# Nanobody substitutions against a Hydrogenophaga tautomerase family protein

The target, a tautomerase family protein from Hydrogenophaga: MPIIKFHVPDHPADDQALAQMADRIHEVCVGALQAQPDAIQLLIVPSRVLCGQPVYIEVLYREQPHRNAPVMAQLMQVLAAQSQAVFGATPRIRCIAVDQRLLHALH

The starting nanobody binder, numbered sequentially along its chain: QVQLQESGGGLVQAGGSLRLSCAASGSIDSSYFMGWYRQAPGKQRELVAVIFRSATKYADSVKGRFTISRDNAKNTVYLQMDSLRPEDTAVYYCNAWRPRRPGDNYWGQGTQVTVSS

Modelled complex:
Amino acid sequence: MPIIKFHVPDHPADDQALAQMADRIHEVCVGALQAQPDAIQLLIVPSRVLCGQPVYIEVLYREQPHRNAPVMAQLMQVLAAQSQAVFGATPRIRCIAVDQRLLHALH
Amino acid sequence: QVQLQESGGGLVQAGGSLRLSCAASGSIDSSYFMGWYRQAPGKQRELVAVIFRSATKYADSVKGRFTISRDNAKNTVYLQMDSLRPEDTAVYYCNAWRPRRPGDNYWGQGTQVTVSS
């Protein structure tokens, strides 16, 4: 973790724009969240929006003491800027903390 | 094909310093994470330090003693190791990988660091 999903309708984004977005998000995840580089997962999920904002971003992250409100705000600022730059939309963002002791995972 | 060439390992007394270097082929650019892993006998390979653009991350056991840096013009990553301890004894591996698809992942051959007390 973190796992970051962009739910995006109609997704004709330029491959170079997506690559630049991915690089910026990896940078903030390693720098601010201190994430293990190989634990970062970043997905574009096609959606058909019936209500709510066009772009929805969901972040699952492992709870750790250094991942406090200022750190998560820094991540959300980057995600919002990238959503605006790449998809032309202000996103709804939800960051959901996971207790590592309750997480079951396979690599 | 990409190649990573490590140098700078050796034998050093506790409290001493070493600087590891890893020169990468020109096909590795700023879209790659670069870093150092180490493996002591009987242990799993562990992350020591990683650098990606302006971001750095260190293992807790080396924070404040080791510094990773990158010279993009020379396509080289460095690990400055200060205040060395016997428990830092390991083979140190340079690693370069791109976080997005298609995923590329490259390892150096490793360089031995031995810290005597």

All structures and binding effects here are predicted by computation, not measured.

## The binder's loops along the target helix

Problem: The binder's Phe33, in CDR1, rests against target His26, Val30 and Pro37. Would changing phenylalanine 33 to tyrosine likely compromise the binder's hold?

Solution: Unlikely; the hold is predicted to tighten. Tyrosine keeps those contacts and adds a hydrogen bond to target His26, which probably explains the gain. This mutant becomes the incumbent, the design to beat.

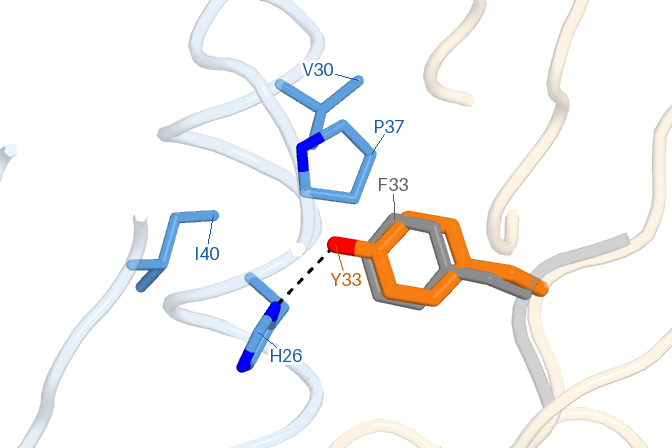
Phenylalanine 33 (gray) to tyrosine (orange), with target His26, Val30, Pro37 and Ile40 (blue). These views use one predicted model apiece and draw its polar contacts as dashes; the text counts only contacts that most of the models share.

Problem: The binder's Arg98, in CDR3, makes no steady target contact. Is arginine 98 to histidine a predicted improvement over the incumbent?

Solution: Yes, an improvement. His98 makes no steady contact either, but binder Ser31 gains a hydrogen bond to target Asp23, so the benefit may be indirect. The new incumbent carries Tyr33 and His98.

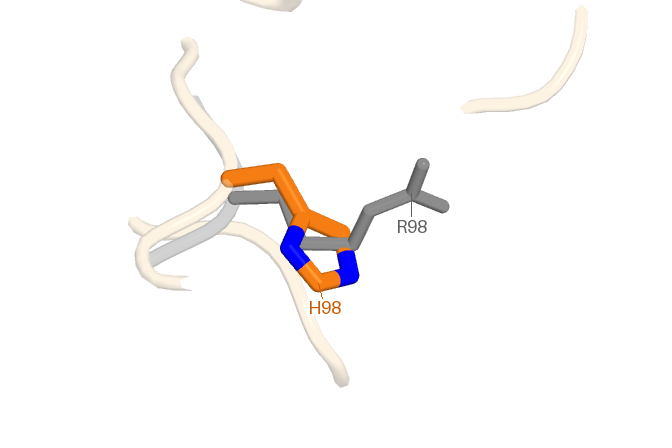
Arginine 98 to histidine, with no target residue close enough to draw.

Problem: The binder's Arg53, in CDR2, lies against target Asp23 and Glu27, forming a salt bridge with Glu27. How would you characterise binding after changing arginine 53 to lysine?

Solution: Essentially unchanged in the prediction, so the incumbent stays. Lysine touches both acids and bridges to Asp23 instead. Either positive side chain seems to suit this acidic patch.

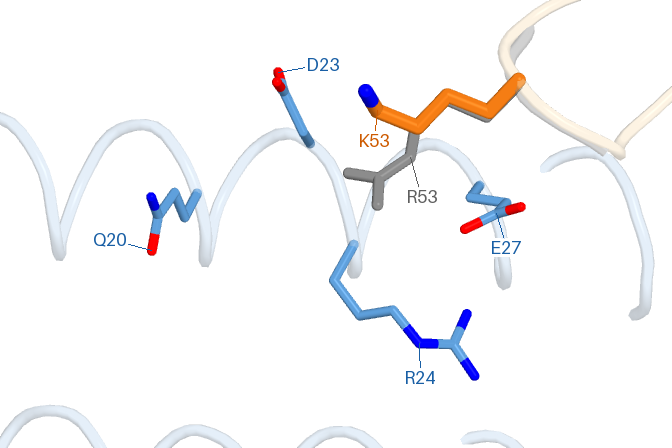
Arginine 53 to lysine, with target Gln20, Asp23, Arg24 and Glu27.

Problem: The binder's Pro99, in CDR3, leans on target His26. Would proline 99 to isoleucine likely compromise the hold?

Solution: Yes, likely compromising it. Isoleucine touches target Ala22, Asp23 and His26, and binder Arg100 gains a hydrogen bond to target Ala19's backbone, but binder Trp97 leaves target Asp38. A bulkier hydrophobic group may sit poorly beside charged Asp23.

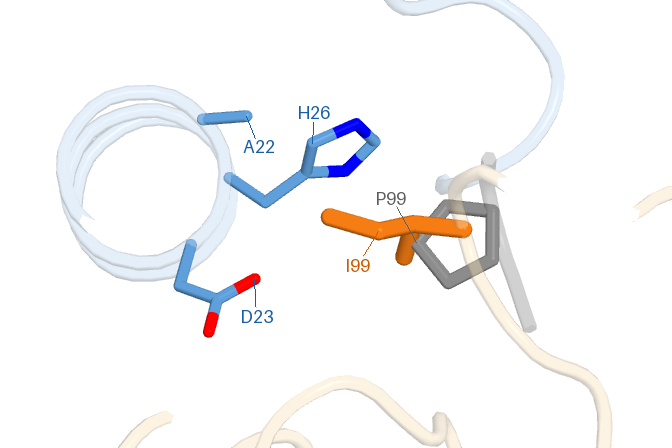
Proline 99 to isoleucine, with target Ala22, Asp23 and His26.

Problem: The binder's Tyr33 touches target His26, Val30 and Pro37 and hydrogen-bonds to His26. With His98 in place, is reverting tyrosine 33 to phenylalanine a predicted improvement?

Solution: No, it's a step backward. The ring contacts survive without the hydrogen bond, and binder Arg53 switches its salt bridge from target Glu27 to Asp23. The hydroxyl again appears to matter.

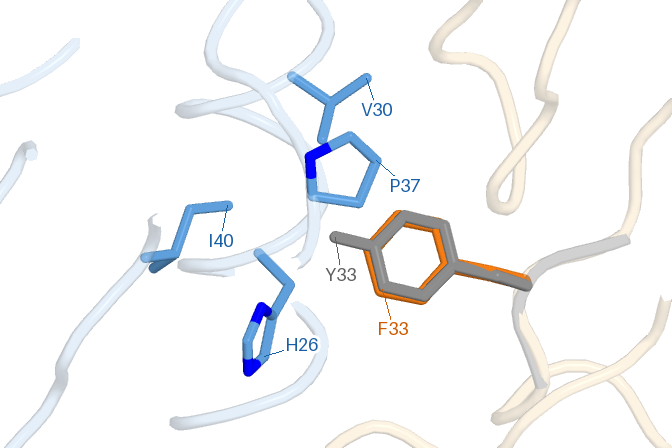
Tyrosine 33 to phenylalanine, with target His26, Val30, Pro37 and Ile40.

## CDR2 and the surface facing it

Problem: The binder's Lys57 runs along the target loop of Gln34, Ala35 and Gln36, hydrogen-bonding to Gln34's backbone. What binding outcome would you expect from lysine 57 to tyrosine?

Solution: Impaired binding is predicted. Tyrosine covers the same residues but trades the backbone hydrogen bond for one to target Gln36, apparently a poor exchange.

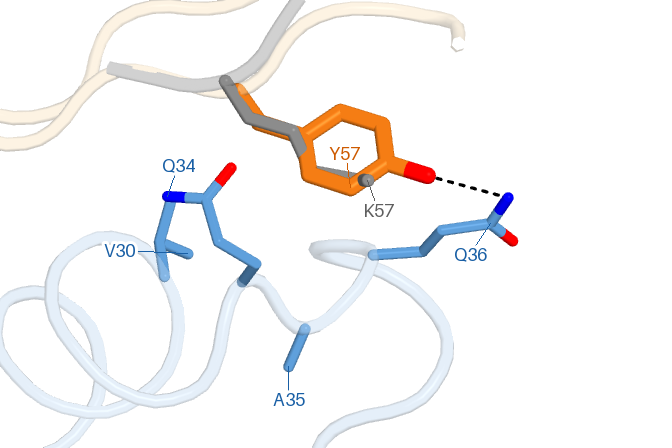
Lysine 57 to tyrosine, with target Val30, Gln34, Ala35 and Gln36.

Problem: The binder's Phe52 lies across target Asp23, His26 and Glu27. Would phenylalanine 52 to lysine likely loosen the hold?

Solution: Yes, severely, according to the prediction. Lysine forms salt bridges with both acids but leaves His26, and both it and binder Arg53 sit near the like charge of target Arg24. Binder Tyr33 and Trp97 gain contacts with target His26, but Tyr33 and Val50 lose target Pro37, and Ser31 loses its hydrogen bond. Salt bridges seemingly cannot offset the repulsion and lost packing.

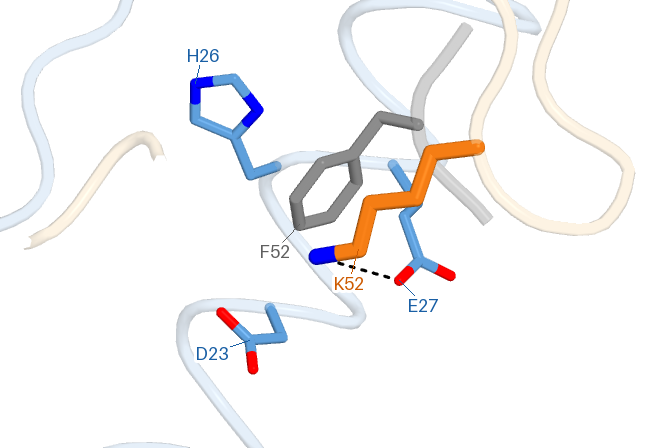
Phenylalanine 52 to lysine, with target Asp23, His26 and Glu27.

Problem: The binder's Ala55 nestles against target Glu27 and Val30. Is alanine 55 to tryptophan expected to improve on the incumbent?

Solution: No, it's a large step backward. The mutant cannot be placed reliably on the target, so its contacts are unknown. Plausibly, the large ring has no room against the helix.

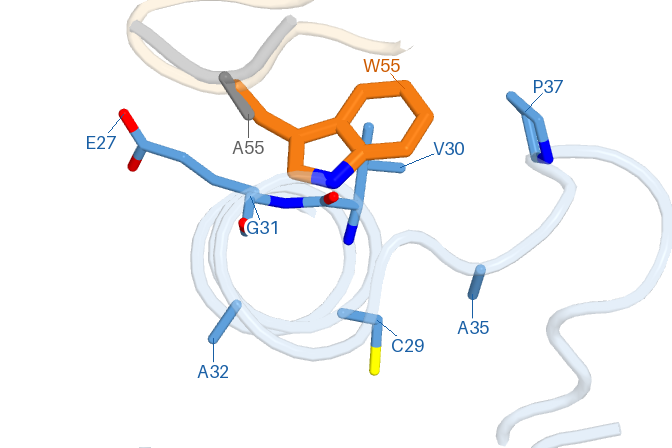
Alanine 55 to tryptophan, laid onto the incumbent's pose, with target Glu27, Cys29, Val30, Gly31, Ala32, Ala35 and Pro37.

## CDR3 and CDR1 around target Asp23 and His26

Problem: The binder's Pro99 contacts target His26. How would you describe binding after changing proline 99 to leucine?

Solution: Impaired, in the model. Leucine reaches target Asp23 as well as His26. As with isoleucine, hydrophobic bulk beside the acid may be unwelcome.

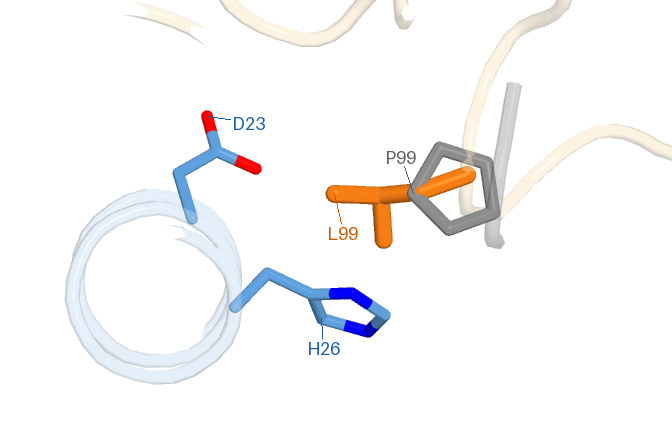
Proline 99 to leucine, with target Asp23 and His26.

Problem: With the binder's Pro99 still against target His26, would proline 99 to serine likely compromise the hold?

Solution: Unlikely; the hold probably stays the same, and proline is kept. Serine touches target His26, bonds to it through its own backbone, and hydrogen-bonds to target Asp23. Binder Arg100 gains target Ala22, while Arg53 loses its salt bridge and Trp97 loses target Asp38. Compact size seems to matter more here than proline's rigidity.

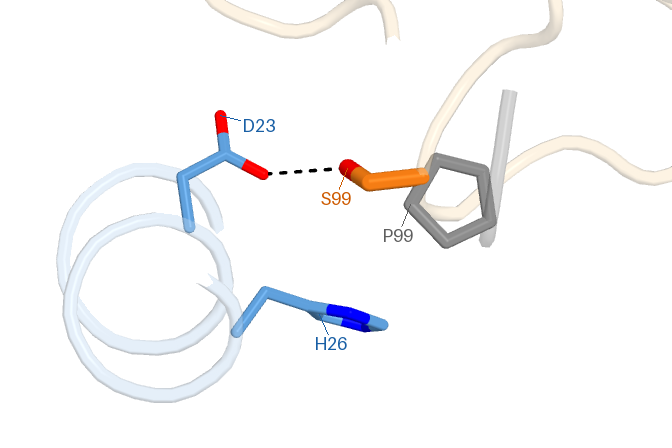
Proline 99 to serine, with target Asp23 and His26.

Problem: The binder's Tyr33 spans target His26, Val30 and Pro37, hydrogen-bonding to His26. Does tyrosine 33 to valine improve predicted binding?

Solution: No, it falls far behind. Valine keeps only Pro37, probably being too short for the rest. Binder Ser31 also loses its bond to target Asp23, though Arg100 gains target Ala22.

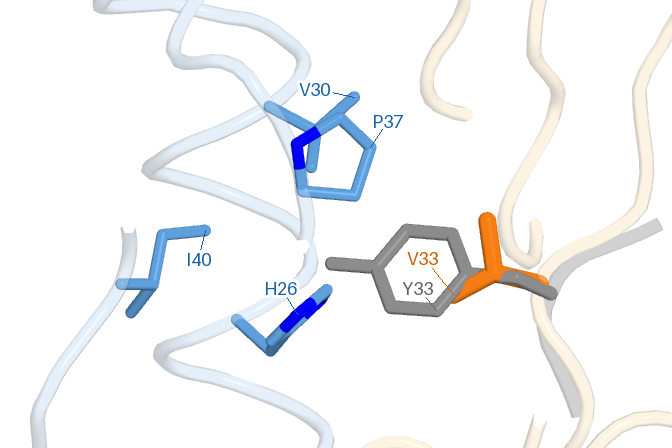
Tyrosine 33 to valine, with target His26, Val30, Pro37 and Ile40.

Problem: The binder's Ser31, in CDR1, hydrogen-bonds to target Asp23. What does serine 31 to isoleucine do to binding?

Solution: It is predicted to impair it. Isoleucine only grazes Asp23, while binder Arg100 picks up target Ala22. A hydrocarbon side chain cannot donate a hydrogen bond, which likely accounts for the loss.

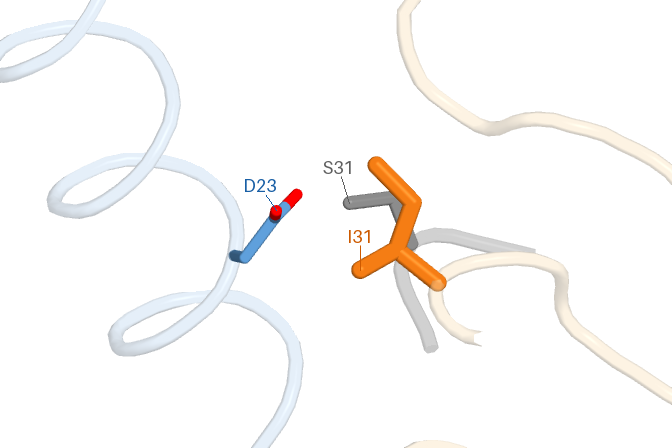
Serine 31 to isoleucine, with target Asp23.

Problem: The binder's Tyr33 bonds to target His26 and also covers Val30 and Pro37. Would tyrosine 33 to leucine likely weaken the hold?

Solution: Yes, likely weakening it. Leucine retains only Pro37, and binder Ser31 loses its hydrogen bond, although Arg100 settles against target Ala22 and Asp23. Hydrophobicity alone apparently cannot replace tyrosine's reach and hydroxyl.

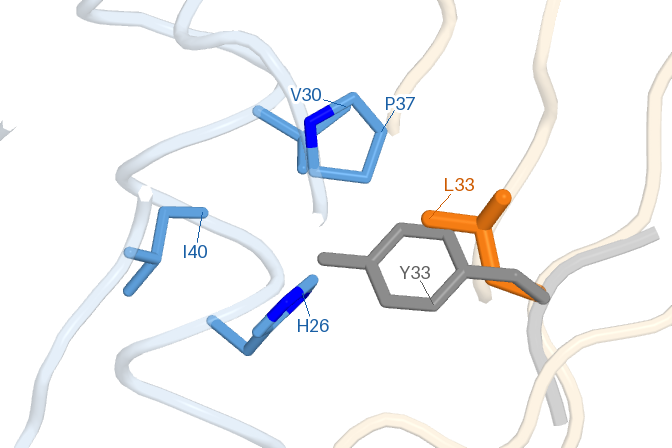
Tyrosine 33 to leucine, with target His26, Val30, Pro37 and Ile40.

Problem: Consider again the binder's Tyr33, touching target His26, Val30 and Pro37. Is tyrosine 33 to histidine a predicted improvement?

Solution: No, it's a major setback. Histidine touches only Pro37, and binder Ser31's hydrogen bond disappears. Though polar and aromatic, this smaller ring seems unable to reach target His26.

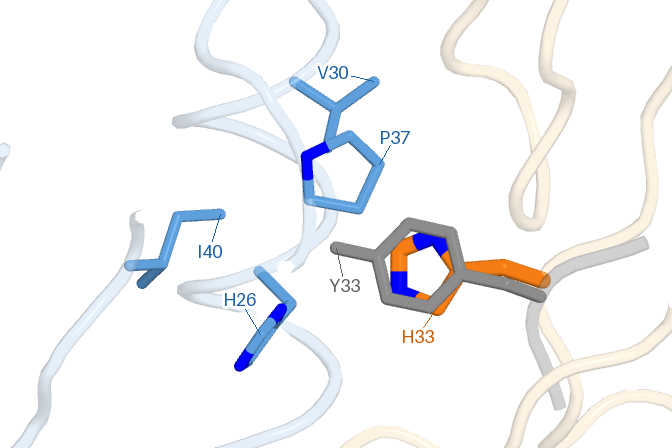
Tyrosine 33 to histidine, with target His26, Val30, Pro37 and Ile40.

Problem: The binder's Arg100, in CDR3, touches target Ala19 and forms a salt bridge with Asp23. How would you characterise the outcome of arginine 100 to tryptophan?

Solution: Predicted binding is greatly impaired. Tryptophan rests on target Ala19 and Ala22 but has no charge to offer Asp23. Binder Arg53 moves its bridge there from Glu27, leaving Glu27 without that partner. The missing charge is the likely cost.

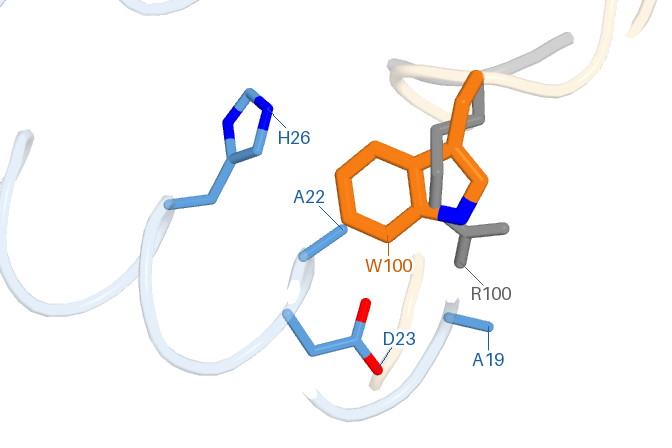
Arginine 100 to tryptophan, with target Ala19, Ala22, Asp23 and His26.

## CDR2 and CDR1 near target Val30 and the Gln34 loop

Problem: The binder's Lys57 lines target Gln34, Ala35 and Gln36 and bonds to Gln34's backbone. Would lysine 57 to glycine likely compromise the hold?

Solution: Yes, it would probably loosen. Glycine merely brushes target Val30, and binder Thr56 loses its backbone hydrogen bond to target Gln34. Without a side chain here, the grip on this loop appears to slip.

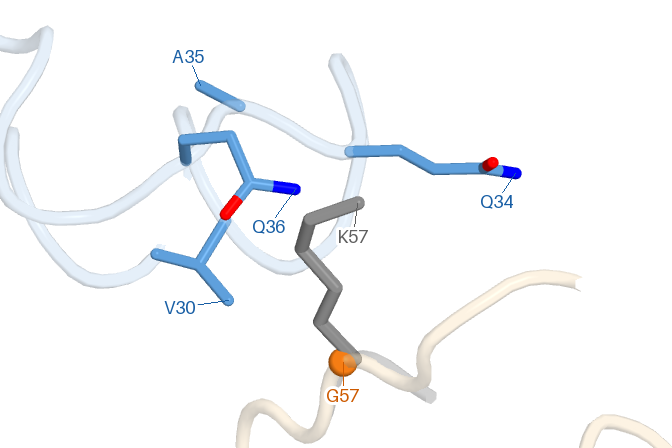
Lysine 57 to glycine, with target Val30, Gln34, Ala35 and Gln36.

Problem: The binder's Tyr33 sets its ring against target His26, Val30 and Pro37, with a hydrogen bond to His26. Is tyrosine 33 to tryptophan expected to beat the incumbent?

Solution: No, it's far behind. Tryptophan touches all three but lacks the hydrogen bond, and binder Phe52 loses target His26. Binder Arg53 gains a bridge to target Asp23 and Arg100 a contact with Ala22, yet the wider ring probably crowds the site.

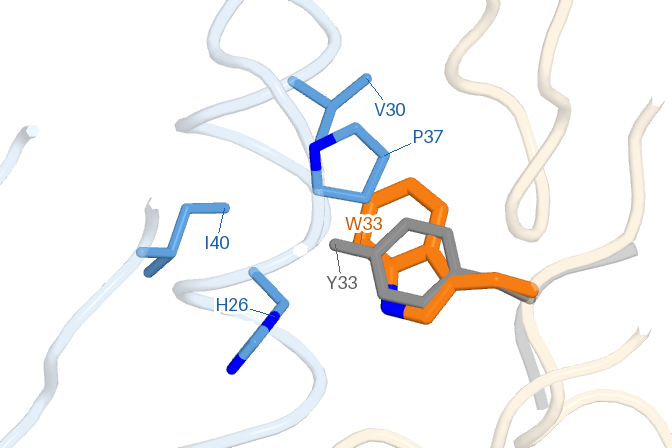
Tyrosine 33 to tryptophan, with target His26, Val30, Pro37 and Ile40.

Problem: The binder's Lys57 bonds to target Gln34's backbone and stretches past Ala35 and Gln36. What outcome would you expect from lysine 57 to asparagine?

Solution: Impaired binding is predicted. Asparagine hydrogen-bonds to the backbones of Gln34 and Ala35 but lies against only Gln34. Lysine's advantage may be that it combines extended packing with the backbone bond, as none of these replacements does.

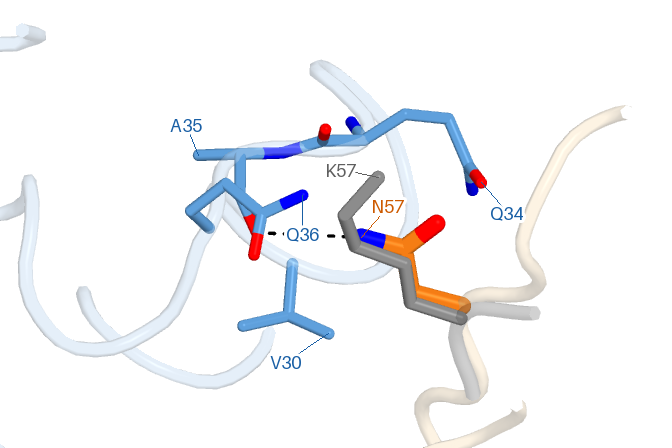
Lysine 57 to asparagine, with target Val30, Gln34, Ala35 and Gln36.

Problem: The binder's Met34, in CDR1, has no lasting target contact. Would methionine 34 to leucine likely compromise the hold?

Solution: Unlikely; the hold probably stays the same, and methionine is kept. Leucine makes no lasting contact either, so this conservative substitution presumably leaves the interface undisturbed.

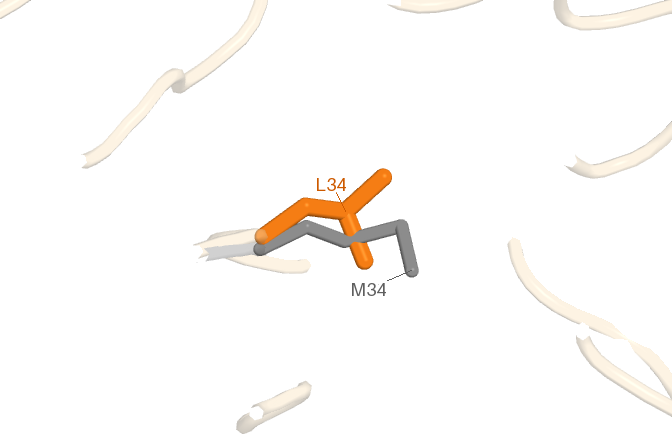
Methionine 34 to leucine, with no target residue close enough to draw.

## What this target wants from a binder

The best design carries phenylalanine 33 to tyrosine and arginine 98 to histidine. Its interface is modelled with confidence, and it is predicted to bind far better than the start.

Its sequence: QVQLQESGGGLVQAGGSLRLSCAASGSIDSSYYMGWYRQAPGKQRELVAVIFRSATKYADSVKGRFTISRDNAKNTVYLQMDSLRPEDTAVYYCNAWHPRRPGDNYWGQGTQVTVSS

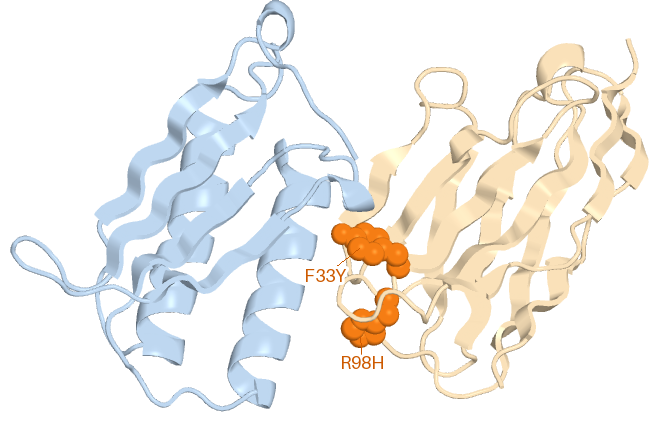
The final complex, with the target pale blue, the binder pale orange and the substituted side chains as orange spheres.

The predictions favor tyrosine at binder position 33, covering target His26, Val30 and Pro37 while hydrogen-bonding to His26, with an aromatic Phe52 alongside. Target Asp23 and Glu27 suit positive partners at binder positions 53 and 100 and a hydrogen-bond donor at 31. The target's Gln34 loop suits the long Lys57. Binder positions 55 and 99 appear best kept small, and histidine is favored over arginine at 98, perhaps indirectly.

They disfavor the other side chains tried at binder position 33, lysine at 52 near target Arg24, bulk at 55, and large hydrophobic replacements at 31, 99 or 100 beside target Asp23.